# Shaping a minibinder against a nuclear transport factor 2 family protein

A methionine lies on a strand of the target, offering a flexible, nonpolar surface next to a tyrosine and a phenylalanine. Proline-rich loops, hydroxyl groups and an arginine surround this patch. The target is a nuclear transport factor 2 family protein from Burkholderiaceae, and a 66-residue minibinder meets it with two helices.

Target sequence: MMKRTLMKLCAALLLAGASVAHATPQADQAALLQLEQSWVDAAPTHDRTVLDQLLDDSYIETTPSGVRRTKADVMNAPPPPAGATQTLRDMQVSLNGDTAVVQGINRYQPPQSTQYMDFTFTDVFVRHDGRWRVISSQSTRR

Starting binder sequence: MKVEDLTPEEYAKLMDLAFEKFFKVDESGDDSEENKELLKEYMKAIELIWFGKYEVSDVLELLAKA

At the outset, binder helix 1 sets F19, F22 and F23 against that methionine, target M117. On helix 2, W50 touches target Y108 and F119, while E47 hydrogen-bonds to target T63 and S65. All structures and binding effects here are computed, and none has been tested experimentally. Each round makes replacements in the best design so far and is judged against it.

## Round 1: Positions 26 and 51

With D to E at position 26 and F to A at position 51, the predicted interaction with the target is strengthened. Binder E26 keeps the salt bridge to target R141, using a longer side chain. Alanine at 51 gives up the ring's contacts with target T63 and V67 but retains R69, and binder Y54 now reaches V67. Either extra reach or reduced bulk could help, and both replacements are carried forward.

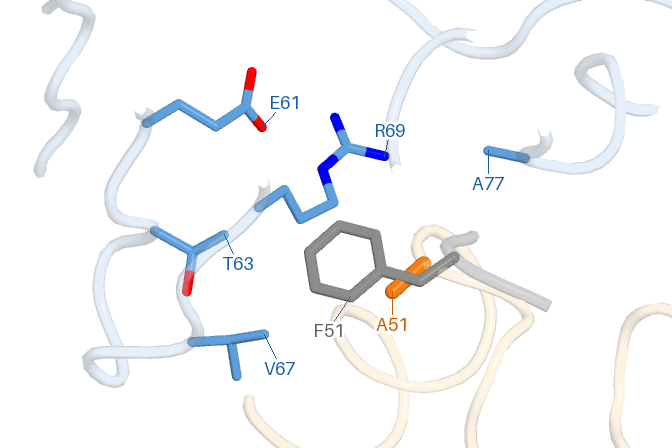
F to A at position 51 near target T63, V67 and R69, with the old side chain gray, the new one orange and target residues blue. Each close-up shows one of several predicted models, with close polar atoms joined by dashes; the text follows the consensus of the predictions, so the two can differ.

## Round 2: Position 50

The variant with W to Y at position 50 is predicted to be neither stronger nor weaker. The tryptophan lies against target Y108 and F119, whereas tyrosine meets target E61, T63 and R69, hydrogen-bonding to the two charged residues. These polar contacts may offset the lost aromatic packing. The binder keeps W50.

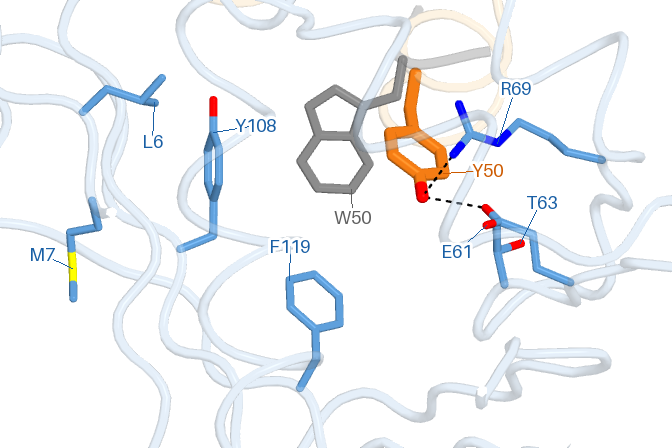
W to Y at position 50, with target E61, T63, R69, Y108 and F119.

## Round 3: Position 23

What F to L at position 23 does to modeled binding is improve it. Phenylalanine spans target P110, Q115, Y116 and M117, while leucine touches just M117, and the binder repositions. Binder Y11 trades target P78 for P111, A12 gains target Q112, and M15 trades target P81 for Y108. Binder E27 loses its hydrogen bond to target Q115.

The smaller side chain may let helix 1 sit better as a whole, despite touching less itself. L23 is carried forward, along with the new helix 1 contacts to target P111, Q112 and Y108.

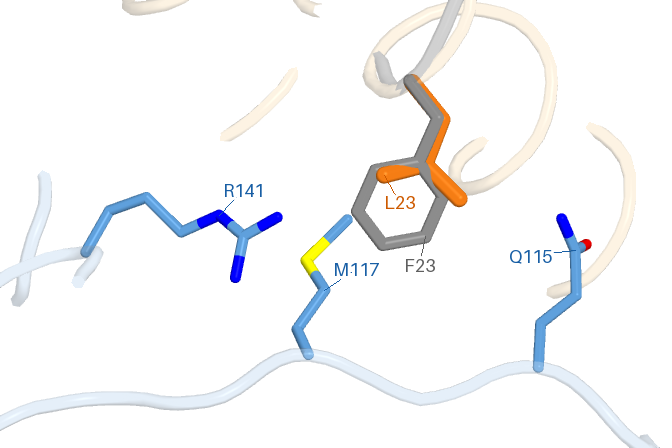
F to L at position 23, with target Q115, M117 and R141 and the old binder laid onto the new pose.

## Round 4: Positions 31 and 47

D to K at position 31 and E to D at position 47 leave a weaker predicted binder. Loop position 31 has no lasting target contact either way, and D47 keeps the hydrogen bonds to target T63 and S65. However, helix 1 slides from target P111, Q112 and Y108 toward P78 and P81. The shorter acid may pull the binder along to keep its bonds, though this pair cannot establish that.

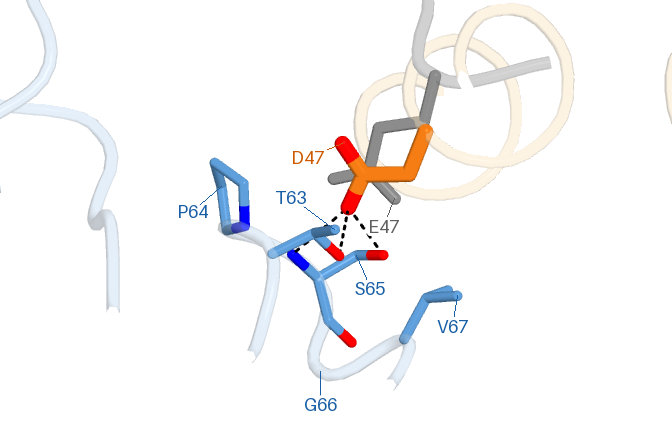
E to D at position 47, beside target T63, S65 and V67.

## Round 5: Position 46

With I to K at position 46, the computed interaction is greatly weakened. Both side chains touch target M117, but helix 1 again slides toward target P78 and P81. Lysine brings a charge to a nonpolar contact, where shedding its surrounding water is probably costly. The binder keeps I46.

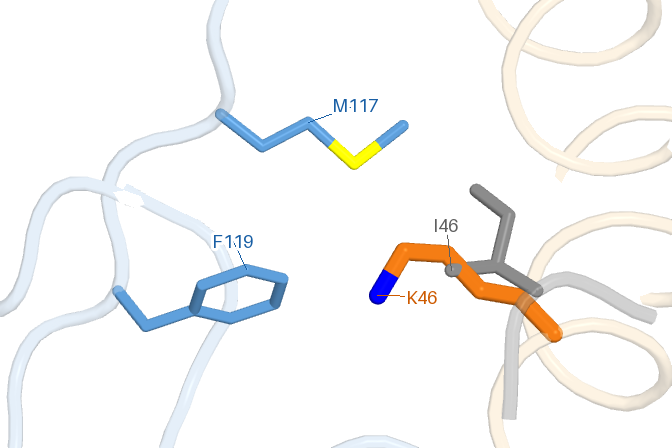
I to K at position 46, beside target M117 and F119.

## Round 6: Position 47

The variant with E to D at position 47 alone is expected to be the weaker binder. Aspartate still hydrogen-bonds to target T63 and S65, but its packing moves from S65 to V67, and helix 1 slides as in round 4. Since the charge is unchanged, glutamate's extra methylene probably matters for reach. The binder keeps E47.

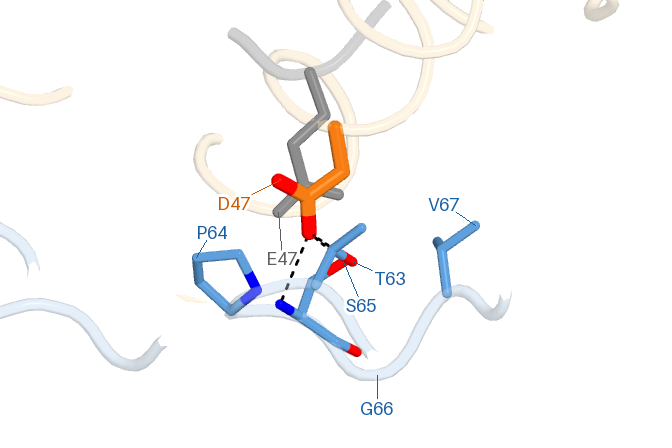
E to D at position 47, with target T63 through V67.

## Round 7: Positions 15 and 53

M to Q at position 15 with K to F at position 53 sharply reduces predicted binding. Binder Q15 keeps target P110 but loses Y108, and binder A12 leaves target Q112 as the pose changes. F53 reaches target A77, where lysine had no stable partner. A polar amide may suit the tyrosine ring less well than methionine does, but the two effects are not separated.

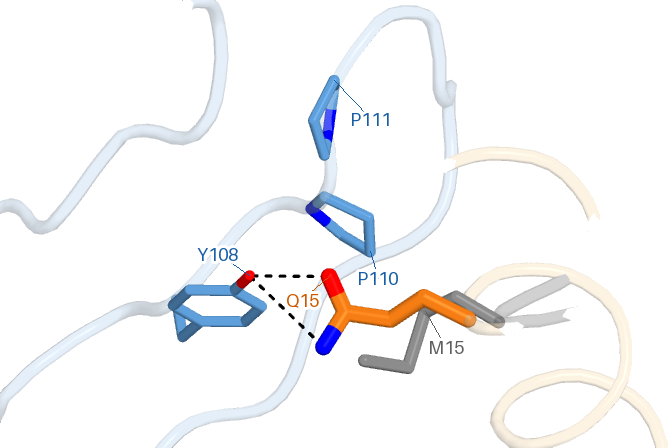
M to Q at position 15, with target Y108, P110 and P111.

## Round 8: Positions 31 and 50

D to K at position 31 and W to Y at position 50 leave the binder weaker in the model. Position 31 remains off the interface. In the current pose, binder W50 rests on target L6, Y108 and F119, hydrogen-bonds to Y108, and pairs its backbone with target T5 and L6. Tyrosine retains just the Y108 packing and adds a hydrogen bond to target Q86, while binder K53 gains target P78. Tryptophan seems to have more to lose than in round 2, although K31 may contribute.

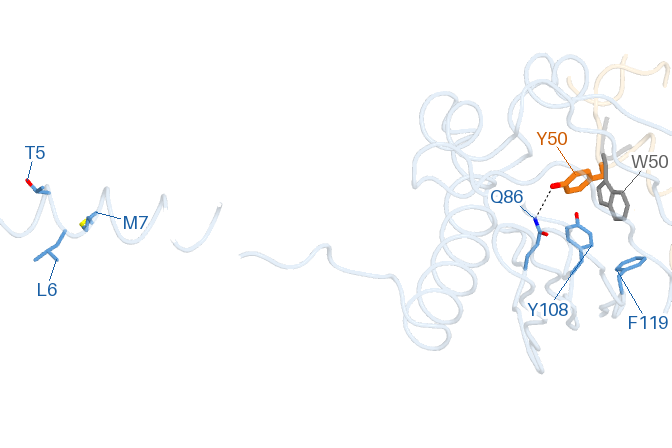
W to Y at position 50, with target T5, L6, Q86, Y108 and F119.

## Round 9: Positions 15 and 22

With M to Q at position 15 and F to Y at position 22, the predicted interaction is much weaker. Binder Y22 preserves the contacts with target M117 and R141. Q15 keeps target Y108 and P110 and even hydrogen-bonds to Y108, yet the binder shifts and loses target P111 and Q112. A new hydrogen bond need not repay the cost of burying a polar group.

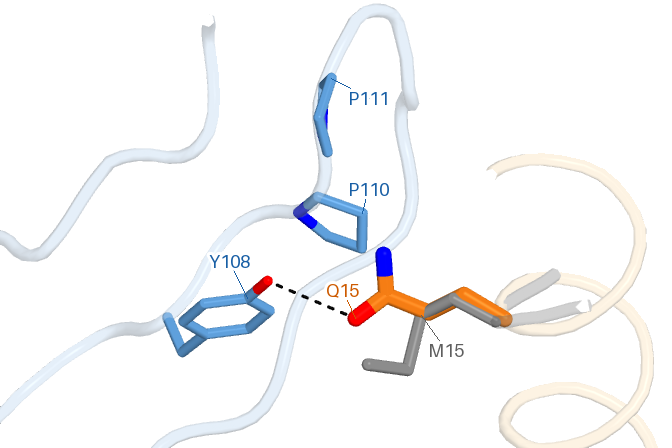
M to Q at position 15, beside target Y108, P110 and P111.

## Round 10: Position 4

The variant with E to K at position 4 is modeled as a far weaker binder. Glutamate only grazes target P78, whereas lysine settles against it, and helix 1 exchanges target P111, Q112 and Y108 for P78, P81 and Q115. The new contact or reversed charge may favor a poorer placement, but the local contacts hardly explain so large a loss.

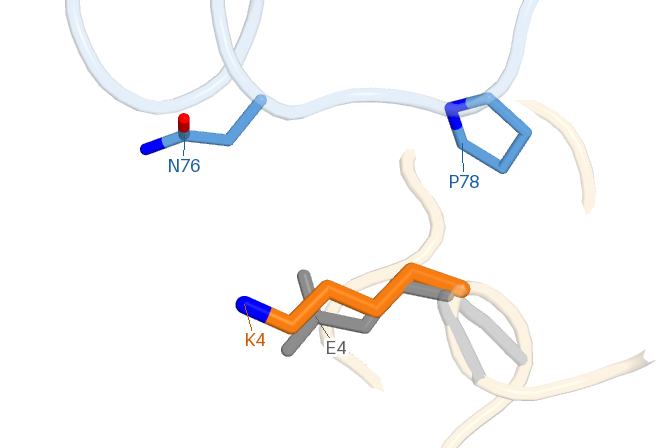
E to K at position 4, with target N76 and P78 and the old binder laid onto the new pose.

## Round 11: Positions 11 and 49

Y to D at position 11 with I to Q at position 49 greatly reduces computed binding. Binder Y11 covers target P81 and P111, while aspartate merely brushes P81, and helix 1 also loses its A12 and M15 contacts with target Q112 and Y108. Aromatic rings stack well on prolines, which a small acid cannot imitate. Position 49 has no persistent target partner, though it could affect the binder's fold.

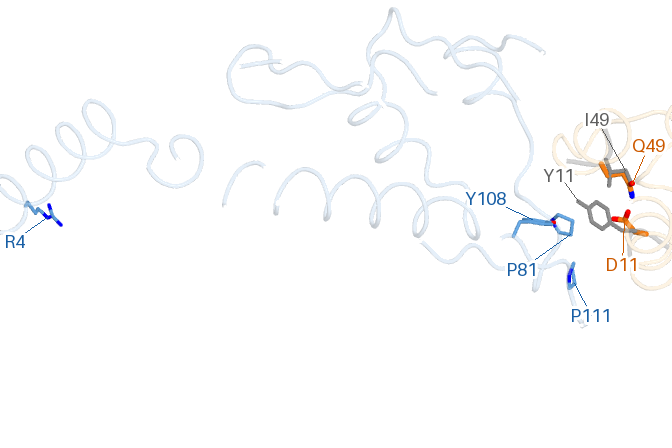
Y to D at position 11 and I to Q at position 49, with target R4, P81, Y108 and P111.

## Round 12: Position 22

F to Y at position 22 leaves an about equally good predicted binder. Either ring lies against target M117 and R141, so the hydroxyl appears tolerated. This points to Q15 as the likely cause of the loss in round 9. The best design so far keeps F22.

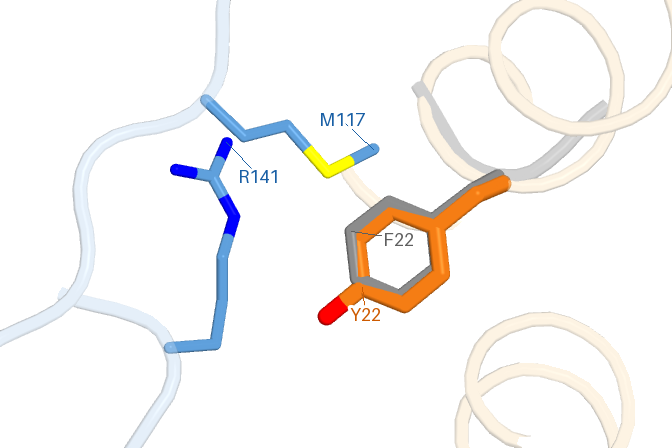
F to Y at position 22, with target M117 and R141.

## Round 13: Position 6

With L to A at position 6, the modeled interaction is preserved. Neither side chain on this binder loop consistently reaches the target, which fits the lack of effect. The replacement is not adopted.

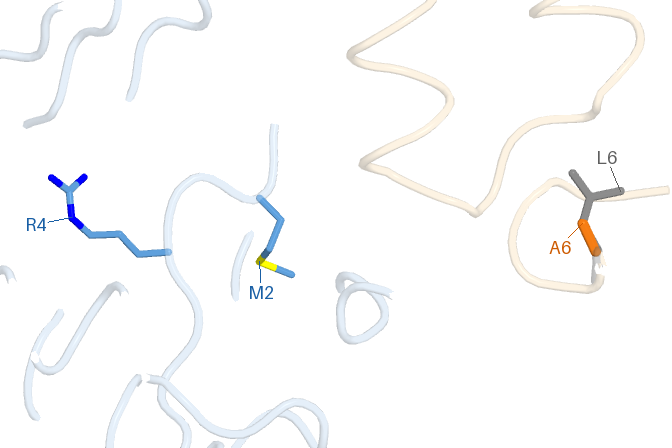
L to A at binder position 6, with target M2 and R4.

## Round 14: Positions 12 and 26

The variant with A to M at position 12 and E to S at position 26 is predicted to bind far more weakly. Serine loses the salt bridge to target R141. Binder M12 adds target P111 to its Q112 contact, while binder Y11 loses P111 and M15 loses target Y108. Lost charge pairing, crowding along helix 1, or both could be responsible.

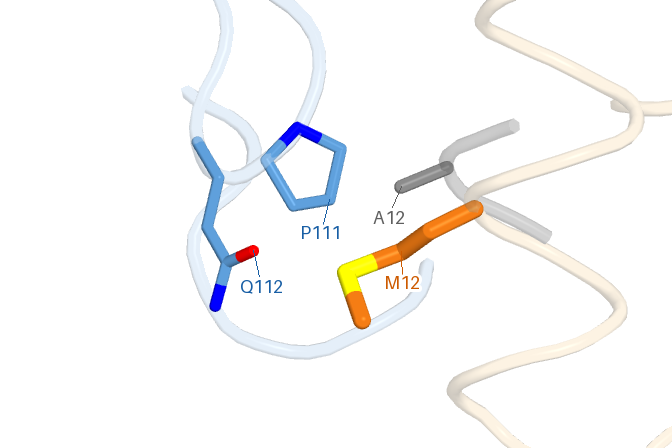
A to M at position 12, with target P111 and Q112.

## Round 15: Positions 19 and 46

F to L at position 19 with I to T at position 46 cuts expected binding severely. Binder F19 spans target Y108, P110, Q115, Y116 and M117, whereas leucine reaches just P110 and M117. T46 loses target M117, and the binder moves, gaining a hydrogen bond from its D16 to target S113. Both replacements remove nonpolar surface, probably leaving the central patch poorly covered.

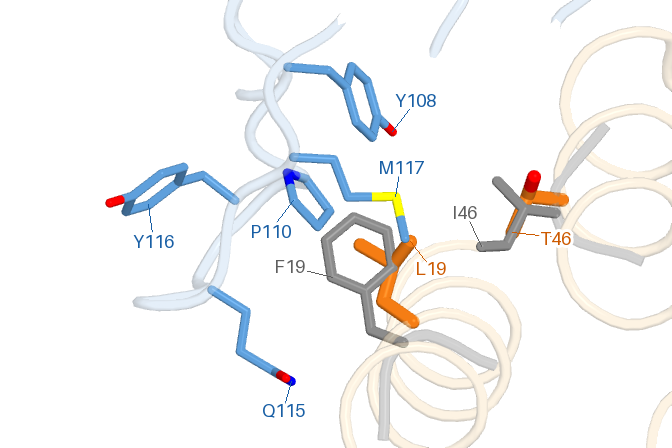
F to L at position 19 and I to T at position 46, with target Y108, P110, Q115, Y116 and M117.

## Round 16: Positions 47 and 49

E to D at position 47 and I to V at position 49 leave a weaker binder by prediction. Position 49 stays clear of the target. Binder D47 holds its hydrogen bonds but loses packing against target S65, and helix 1 slides as in round 6. The shorter acid seems sufficient to explain the result.

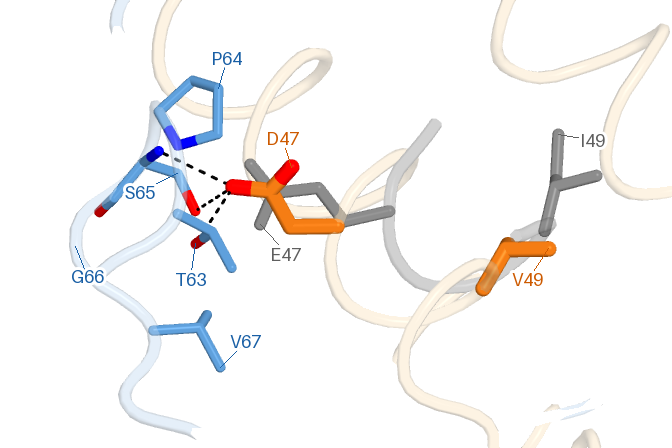
E to D at position 47 and I to V at position 49, with target T63 through V67.

## Round 17: Positions 19 and 26

With F to Y at position 19 and E to Y at position 26, the predicted interaction is greatly weakened. The binder cannot be placed reliably, so its new contacts are unknown. One replacement adds a hydroxyl to a closely surrounded ring, and the other removes the charge paired with target R141. Either could be disruptive.

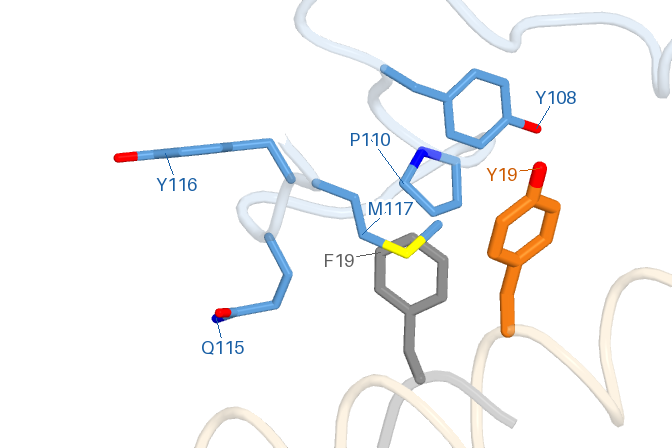
F to Y at position 19, with target Y108, P110, Q115, Y116 and M117.

## Round 18: Positions 3 and 4

The variant with V to I at position 3 and E to Y at position 4 is a much weaker binder in the model. Position 3 makes no stable target contact, but Y4 leans on target P78, and the binder shifts as in round 10. Tyrosine is neutral, so any shared cause is more likely the lost acid or closer P78 contact than added positive charge.

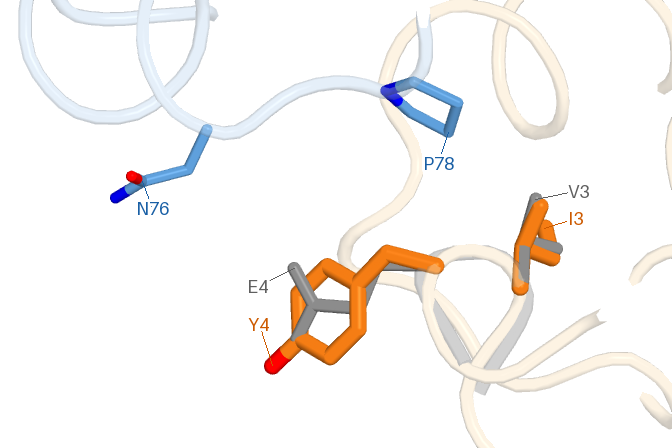
V to I at position 3 and E to Y at position 4, with target N76 and P78 and the old binder laid onto the new pose.

## Round 19: Positions 11 and 50

Y to A at position 11 with W to Q at position 50 reduces predicted binding. Binder A11 keeps target P81 but loses P111. Q50 still touches target Y108 but loses L6, F119 and the tryptophan's hydrogen bonds, while binder K53 gains target P78. Removing two large rings plausibly costs packing, though their shares cannot be separated.

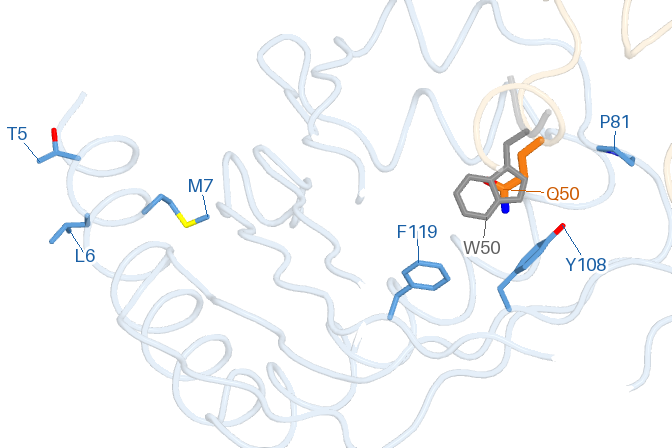
W to Q at position 50, with target T5, L6, Y108 and F119.

## The resulting design

The overall best is the round 3 design, carrying F to L at position 23, D to E at position 26 and F to A at position 51. It is predicted to bind far better than the start, with a confidently modeled interface.

Final binder sequence: MKVEDLTPEEYAKLMDLAFEKFLKVEESGDDSEENKELLKEYMKAIELIWAGKYEVSDVLELLAKA

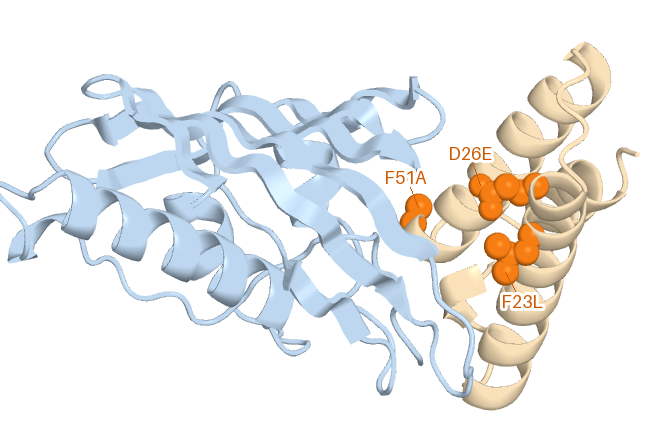
The final complex, with the target pale blue, the binder pale orange and side chains that differ from the start as orange spheres.

## What this target wants from a binder

The predictions favor nonpolar cover over target Y108, M117 and F119. The binder supplies it with methionine at 15, phenylalanine at 19, phenylalanine or tyrosine at 22, leucine at 23, isoleucine at 46 and tryptophan at 50. Binder M43 also sits here but is never varied. Along the target's proline-rich loops, the favored design has an aromatic ring at 11 and a small residue at 12, although that evidence comes from paired replacements.

At the edges, the predictions favor binder glutamates: E26 for target R141, E47 for target T63 and S65, and E4 near target P78. Alanine at 51 is favored in combination with E26.

They argue against lysine at 46, glutamine at 15, a shorter acid at 47, and lysine or tyrosine at 4. Many variants with weaker predicted binding lose helix 1 contacts to target Y108, P111 and Q112, even when the replacement lies elsewhere. The favored side chains suit their own patch while leaving that helix seated.